The binder covers a mixed surface on endodeoxyribonuclease RusA from Micrococcales, formed by helical residues, neighboring strands and adjoining loops. The site combines nonpolar side chains with polar and charged ones. All structures and effects on binding described here are computed, so they are best read as plausible estimates rather than measurements.

Target sequence: MKVDFLIPQAMILTSNQRLNPHVKAKKTKALRQLAESESRGLRGPTPCRVIAWLGFQDRRRRDAPNWWPTIKALIDGMVDAGVWEDDNSTIIQGPDHRILDYRCQKGHVYVSIEIGPPEPARSSFLEHAKS

Starting binder, a 65-residue minibinder: EDLYEAFKRAYRLYPKNPESVRIAMKFYLSDHPEAEKILDALEEFLKEHPGDEEALAEFIKKYLQ

Folding the sequences together gives this model.
């Protein structure tokens, strides 16, 4: 399942910003409320794997993890909406931050939060132990 | 004019969800002296006229010009 956002650049938080705490709080609240509003009534699997896809207005090279403060606020909003019944971070794998080969509208950042089944990294080990 | 363009942007982003439009508009209007009044009118309008572009044009004319 996916929840998609087209976010005004002025609402975006990055790890490289030095913001007045009130400005940062305002942006964080807006992102959290937006995600809660857009994901109301959705339910994700528990446990799950989350990938945050980022689409930008140009093709400049970017370090996708720099946008983790924006993604964090969006995930918190989705928890507020009840997308996950439990806000235990050990249940959510990730999010992984990835860049889309996509040019979004000028003055915005596109974010797609993909929710899927957890990665079965340990299943072959457990199958061996069962036998 | 800036307000008009902000409203069009917010409506275009989330045309079926008045709460999301309100949240985006709040960010665009953060320094506007009548922001809360405009946001209240917008939310009421969007509940009454979901996806009605003709009614939207009348709203803009009434409140933003």
């Amino acid at each position: 399942m996916k929840v998609d956002f087209l976010i005004p650049q002025a609402m975006i938080l990055t790890s490289n910003q030095r913001l007045n705490p009130h400005v940062k709080a305002k942006k964080t609240k807006a992102l959290r409320q937006l995600a809660e509003s857009e994901s109301r009534g959705l339910r994700g699997p528990t446990p799950c794997r989350v990938i945050a896809w980022l689409g930008f207005q140009d093709r400049r090279r970017r370090d996708a993890p720099n946008w983790w403060p924006t993604i964090k606020a969006l995930i918190d909003g989705m928890v507020d909406a009840g997308v996950w019944e439990d806000d235990n971070s050990t249940i959510i794998q990730g999010p992984d931050h990835r860049i889309l080969d996509y040019r979004c509208q000028k003055g915005h950042v596109y974010v797609s939060i993909e929710i899927g089944p957890p990665e079965p990294a340990r299943s072959s080990f457990l199958e061996h132990a069962k036998s | 004019e800036d307000l008009y363009e902000a409203f069009k942007r917010a409506y275009r982003l989330y045309p079926k969800n008045p709460e999301s439009v309100r949240i985006a508009m709040k960010f665009y209007l953060s320094d506007h002296p009548e922001a809360e009044k405009i946001l209240d009118a917008l939310e009421e309008f969007l509940k009454e006229h979901p996806g009605d572009e003709e009614a939207l044009a009348e709203f803009i004319k009434k409140y933003l010009q």

The starting design has no reliably predicted placement on the target. It serves as the first lead, and each mutant is built on and compared with the current lead. All mutations are in the binder.

## Mutant 1: E19G and A24V

Together, E19G and A24V are expected to help. The binder now adopts a defined pose, with its second helix placing V24 against target P8 and L34 while G19 grazes target S37. Valine may fill a nonpolar gap, and glycine removes a negative charge near target E36 and E38, but their contributions cannot be separated. Both are carried forward.

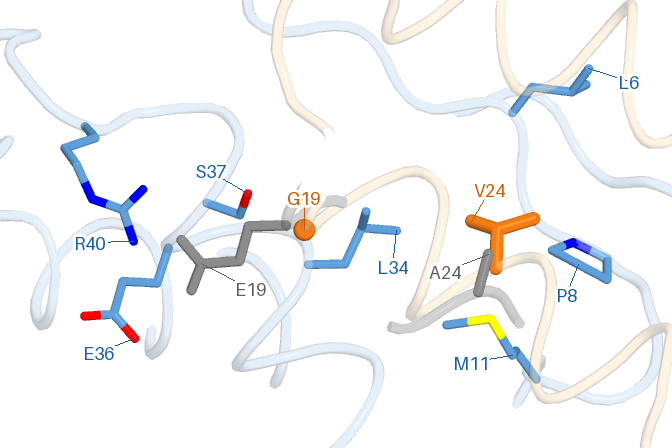
E19G and A24V near target P8, L34 and S37, with old side chains in gray, new ones in orange and target residues in blue. Here and below, any dashes link polar atoms that lie close in one sampled model; the description keeps to bonds found in a majority of the models.

## Mutant 2: E1P and R12A

The pair E1P and R12A is expected to help. Neither the terminal position nor position 12 in the first helix touches the target consistently, before or after, so contacts do not explain the gain. Both join the current lead.

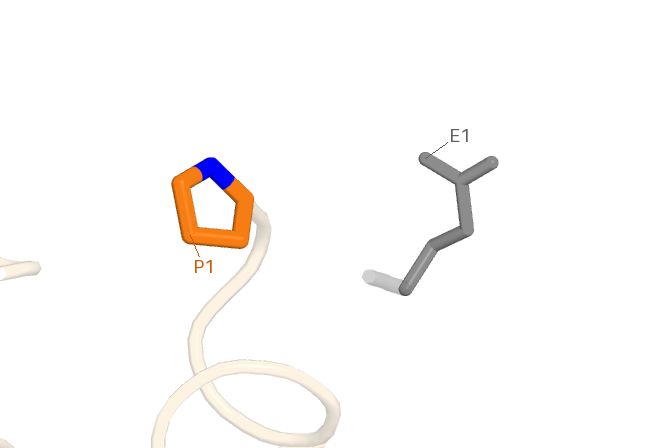
E1P, with the earlier binder superposed on the new pose and no target residue near enough to draw.

## Mutant 3: S20N

S20N is expected to hurt badly. In the current lead, S20 on the second helix hydrogen-bonds to target S37 and E38, with its backbone also engaging S37. With asparagine, no dependable pose remains. The longer amide probably cannot fit where the small hydroxyl does, and serine stays.

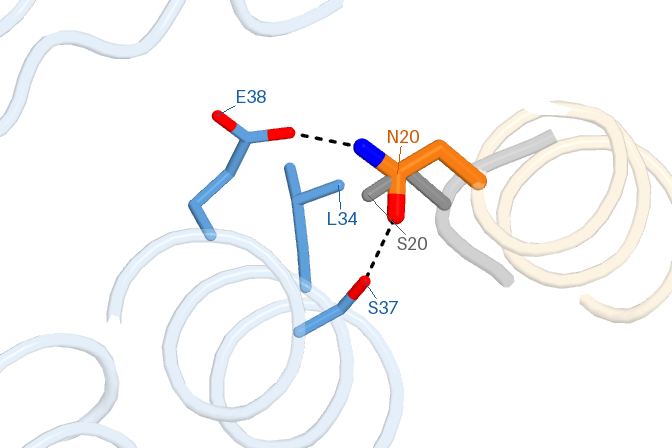
S20N beside target L34, S37 and E38.

## Mutant 4: E44A

E44A is expected to help and is retained. This third-helix position has no lasting target contact as either residue. Alanine favors helices and may steady the fold, although the interface itself offers no explanation.

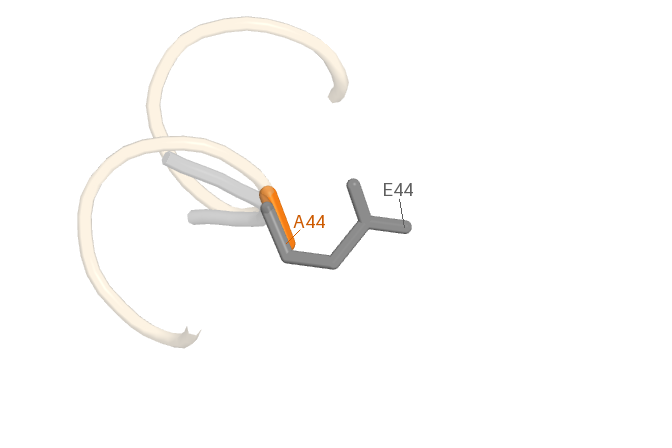
E44A, with no target residue close enough to show.

## Mutant 5: F27M and Y28E

A large setback is expected from F27M with Y28E. In the current lead's second helix, F27 lies against target A10, M11, K26, K27 and A30, and its backbone hydrogen-bonds to target K26. Binder Y28 rests on target P8. The mutant cannot be placed reliably, plausibly because a flexible chain and a carboxylate replace rings suited to these nonpolar surfaces. Neither mutation is kept.

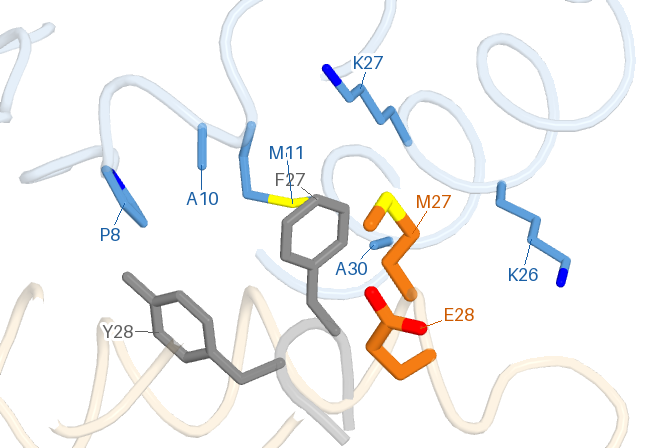
F27M and Y28E with target P8, A10, M11, K26, K27 and A30.

## Mutant 6: I23M and Y28R

Combining I23M with Y28R is expected to hurt severely. Binder I23, also on the second helix, ordinarily nestles against target A30, Q33 and L34, but the mutant's pose is uncertain. Arginine may cover target P8 poorly, or methionine may be too flexible. The current lead stands.

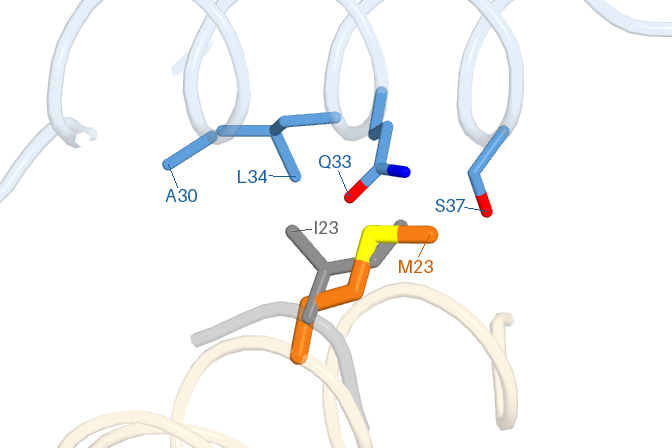
I23M near target A30, Q33, L34 and S37, with the mutant overlaid on the earlier pose.

## Mutant 7: L13G and S20P

L13G with S20P is expected to hurt greatly. Binder L13, in the first helix, covers target L6, P8 and H108, whereas glycine only brushes L6. P20 touches target E38 but lacks serine's hydrogen bonds. Binder N17 also loses its bonds to target S37, and binder I23 leaves target A30. New contacts with target H108, M11 and A10 apparently do not compensate, and both mutations are dropped.

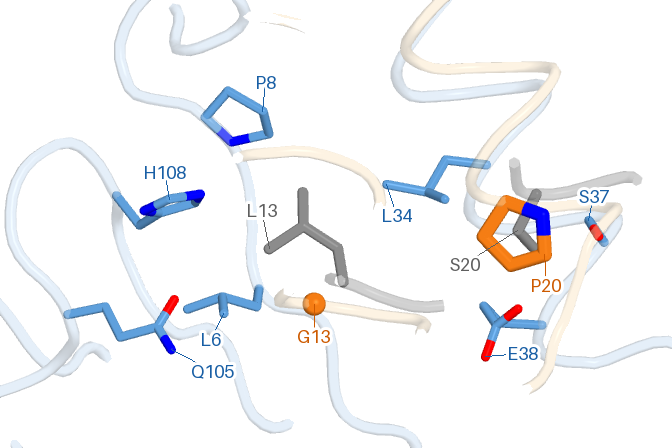
L13G and S20P with target L6, P8, S37, E38 and H108.

## Mutant 8: I23M and S30V

I23M and S30V together are expected to do substantial harm. Binder S30, in the loop after the second helix, touches and hydrogen-bonds to target K26, and valine has no hydroxyl to offer. No clear pose emerges. Because I23M again has a partner, its own effect remains unresolved. Neither is adopted.

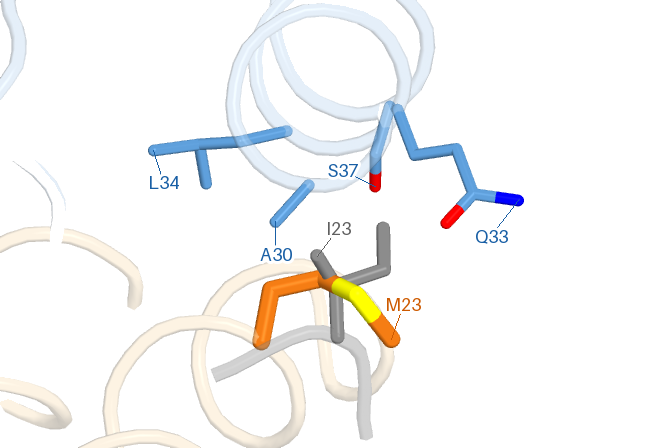
I23M facing target A30, Q33, L34 and S37.

## Mutant 9: I23S and Y28E

The expected effect of I23S with Y28E is to hurt sharply. Binder S23 still meets target Q33 and L34 and adds a hydrogen bond to the L34 backbone, but no longer reaches A30. Binder E28 loses hold of target P8. The lost nonpolar coverage seems to outweigh the new bond and the added contacts of binder S20 with target E38 and binder V24 with target M11. The current lead is unchanged.

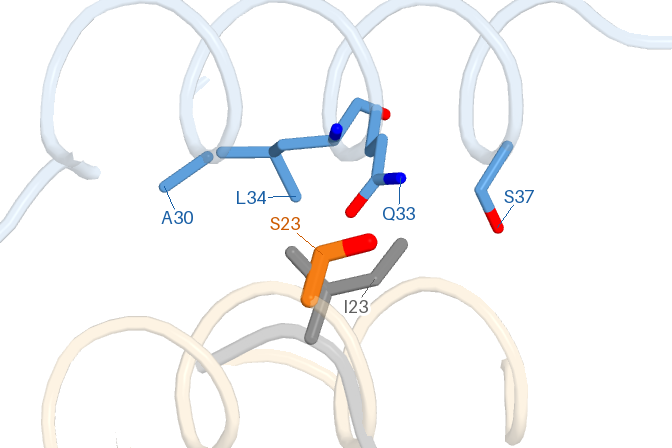
I23S alongside target A30, Q33, L34 and S37.

## Mutant 10: S20T and Y28F

S20T and Y28F, both conservative, are jointly expected to hurt. Threonine preserves the hydrogen bonds to target S37 and E38 while pressing on L34 and E38. Phenylalanine keeps target P8 and adds A10. However, binder I23 loses target A30, perhaps because the extra methyl at position 20 shifts the helix. The pair is set aside.

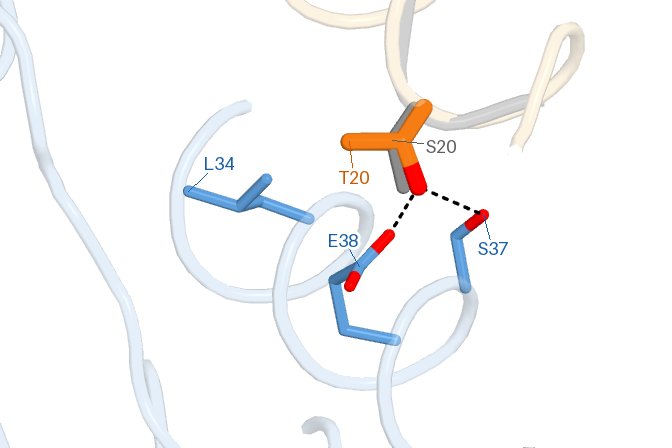
S20T next to target L34, S37 and E38.

## Mutant 11: L13F and F27D

L13F with F27D is expected to hurt considerably, and no trustworthy pose survives. Aspartate could complement the target's lysines, but it cannot supply the ring's broad contact with target A10, M11 and A30. The larger residue at position 13 may also fit poorly against target L6, P8 and H108. Both are discarded.

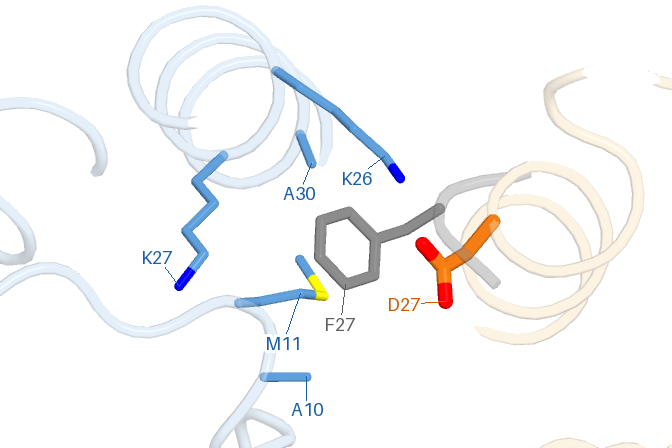
F27D near target A10, M11, K26, K27 and A30, with the mutant superposed on the earlier pose.

## Mutant 12: I23S and F27V

Heavy damage is expected from I23S with F27V. Both shrink side chains that meet around target A30, which probably leaves too little surface to hold the second helix in place. The model finds no settled arrangement, and the current lead remains.

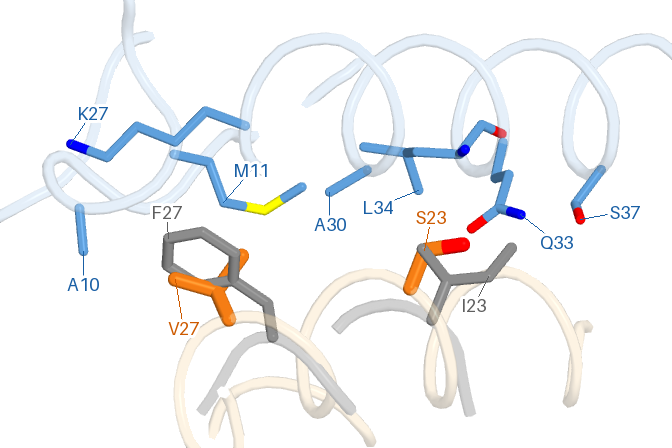
I23S and F27V with target A10, M11, K27, A30, Q33 and L34.

## Mutant 13: L13F and N17M

Pairing L13F with N17M is expected to hurt a great deal. Binder F13 keeps target L6 but trades P8 and H108 for D4, F5 and Y110, while binder R9 picks up H108. Binder N17, in the loop before the second helix, hydrogen-bonds to target E38 and to the side chain and backbone of S37. Methionine merely leans on E38, so the lost polar anchoring is a likely contributor. Neither mutation advances.

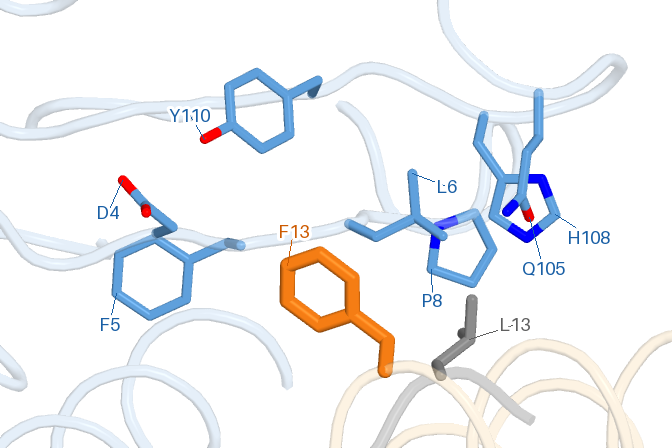
L13F among target D4, F5, L6, P8, H108 and Y110.

## Mutant 14: G19N and S20N

G19N plus S20N is expected to hurt markedly. The light contact of G19 and the hydrogen bonds of S20 at target S37 give way to an undefined pose. S20N alone already has this effect, so little can be inferred about G19N. Both are rejected.

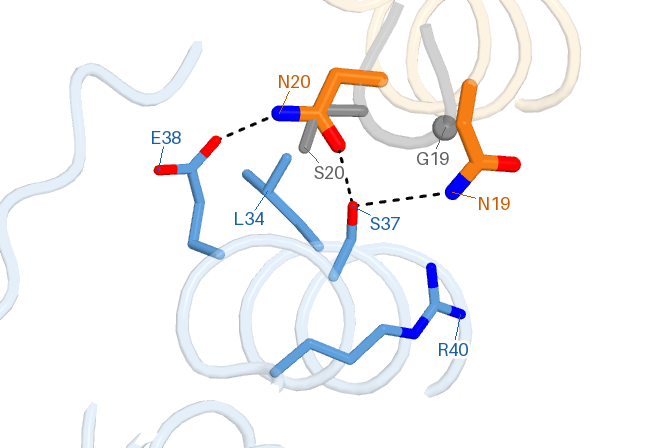
G19N and S20N near target L34, S37, E38 and R40.

## Mutant 15: F27W and S30K

F27W with S30K is expected to hurt. Tryptophan covers the same target residues as phenylalanine but lacks the backbone hydrogen bond to target K26. Binder K30 also gives up serine's bond to that lysine and only skims target A10. Binder V24 gains steady contact with target P8 and binder Y28 bonds to H108, but binder L13 loses both of those residues and binder I23 loses target A30. This suggests a less favorable seating, and the current lead holds.

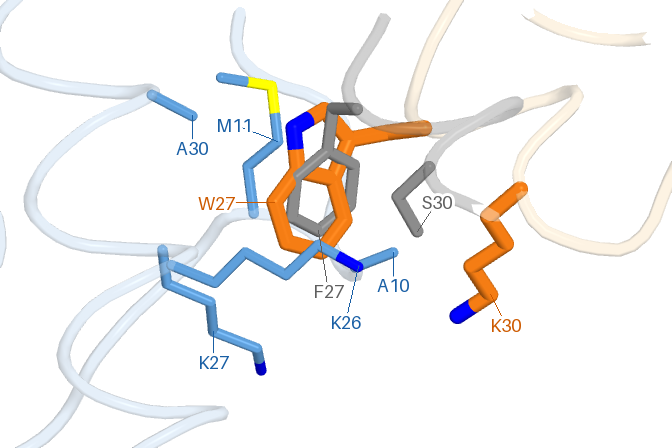
F27W and S30K with target A10, M11, K26, K27 and A30.

## Mutant 16: R9A and L42V

R9A and L42V in combination are expected to help. These positions, in the first and third helices, have no persistent target contacts in either design, leaving the gain unexplained at the interface. Both enter the current lead.

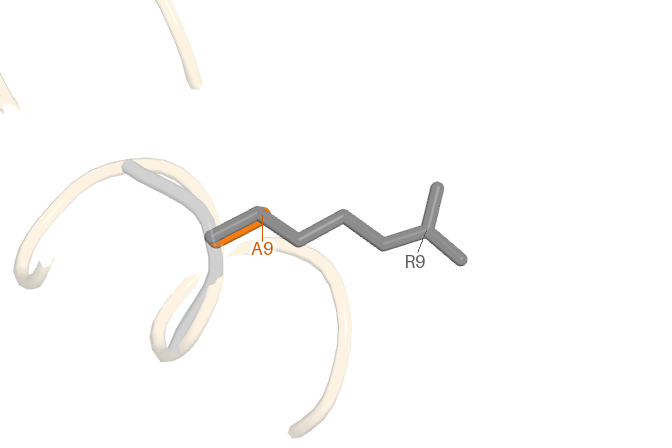
R9A, with no target residue within drawing range.

## Mutant 17: I23Y and K37E

I23Y with K37E is expected to help. Tyrosine keeps target Q33 but exchanges A30 and L34 for S37, and binder S20 now also packs against target E38. The ring may suit this more polar stretch of the target helix. Binder position 37, in the third helix, makes no steady contact as lysine or glutamate, though an indirect contribution is possible. Both are kept.

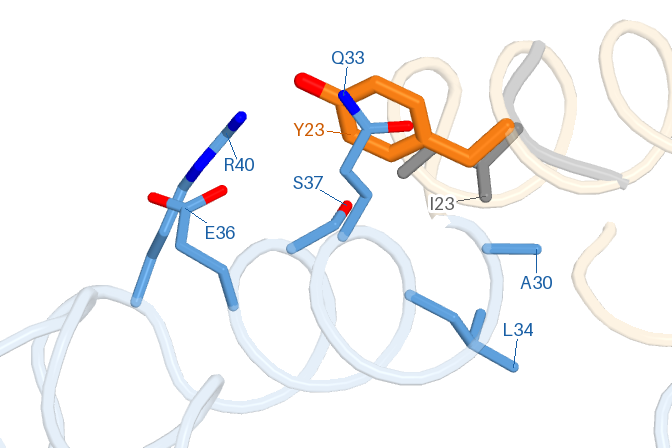
I23Y near target A30, Q33, L34 and S37.

## The final design

Mutant 17 is the best design overall, with a confidently predicted interface and a large expected improvement over the start. It carries E1P, R9A, R12A, E19G, I23Y, A24V, K37E, L42V and E44A.

Final binder: PDLYEAFKAAYALYPKNPGSVRYVMKFYLSDHPEAEEILDAVEAFLKEHPGDEEALAEFIKKYLQ

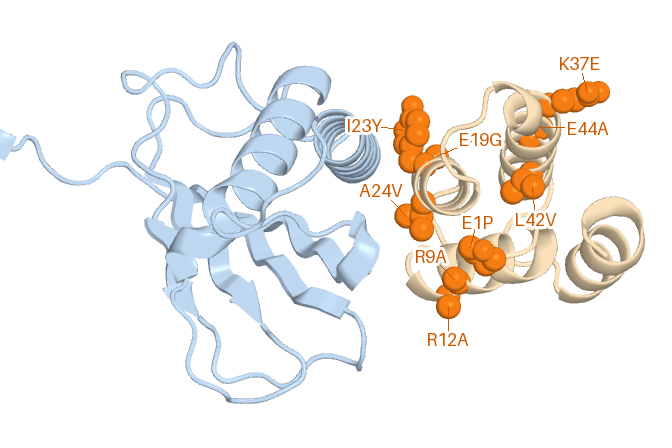
The final complex, with the target in pale blue, the binder in pale orange and side chains that differ from the start as orange spheres.

## What the predictions favor

The predictions favor nonpolar coverage combined with closely fitted hydrogen bonds. On the binder, F27 covers the patch around target A10, M11 and A30, Y28 rests on target P8, and L13 spans target L6, P8 and H108. Binder Y14 bonds to the target L6 backbone and lies against L34 and E38, while Y23 suits target Q33 and S37.

Target S37 and E38 call for compact polar partners, supplied by binder N17 and S20. Target K29 forms a salt bridge with binder D31 but also lies near the like-charged binder K26. Neither of those binder positions is varied, nor is Y14. Binder G19 and V24 accompany the first defined pose, although neither is a main contact in the final model.

The clearest change to avoid is S20N, the only harmful mutation tested alone. Paired mutants also argue against shrinking or charging binder positions 27 and 28, resizing L13, or removing the hydrogen-bonding groups of N17 and S30. Added contacts alone do not make a design better in these predictions, and several gains come from positions with no steady contact with the target.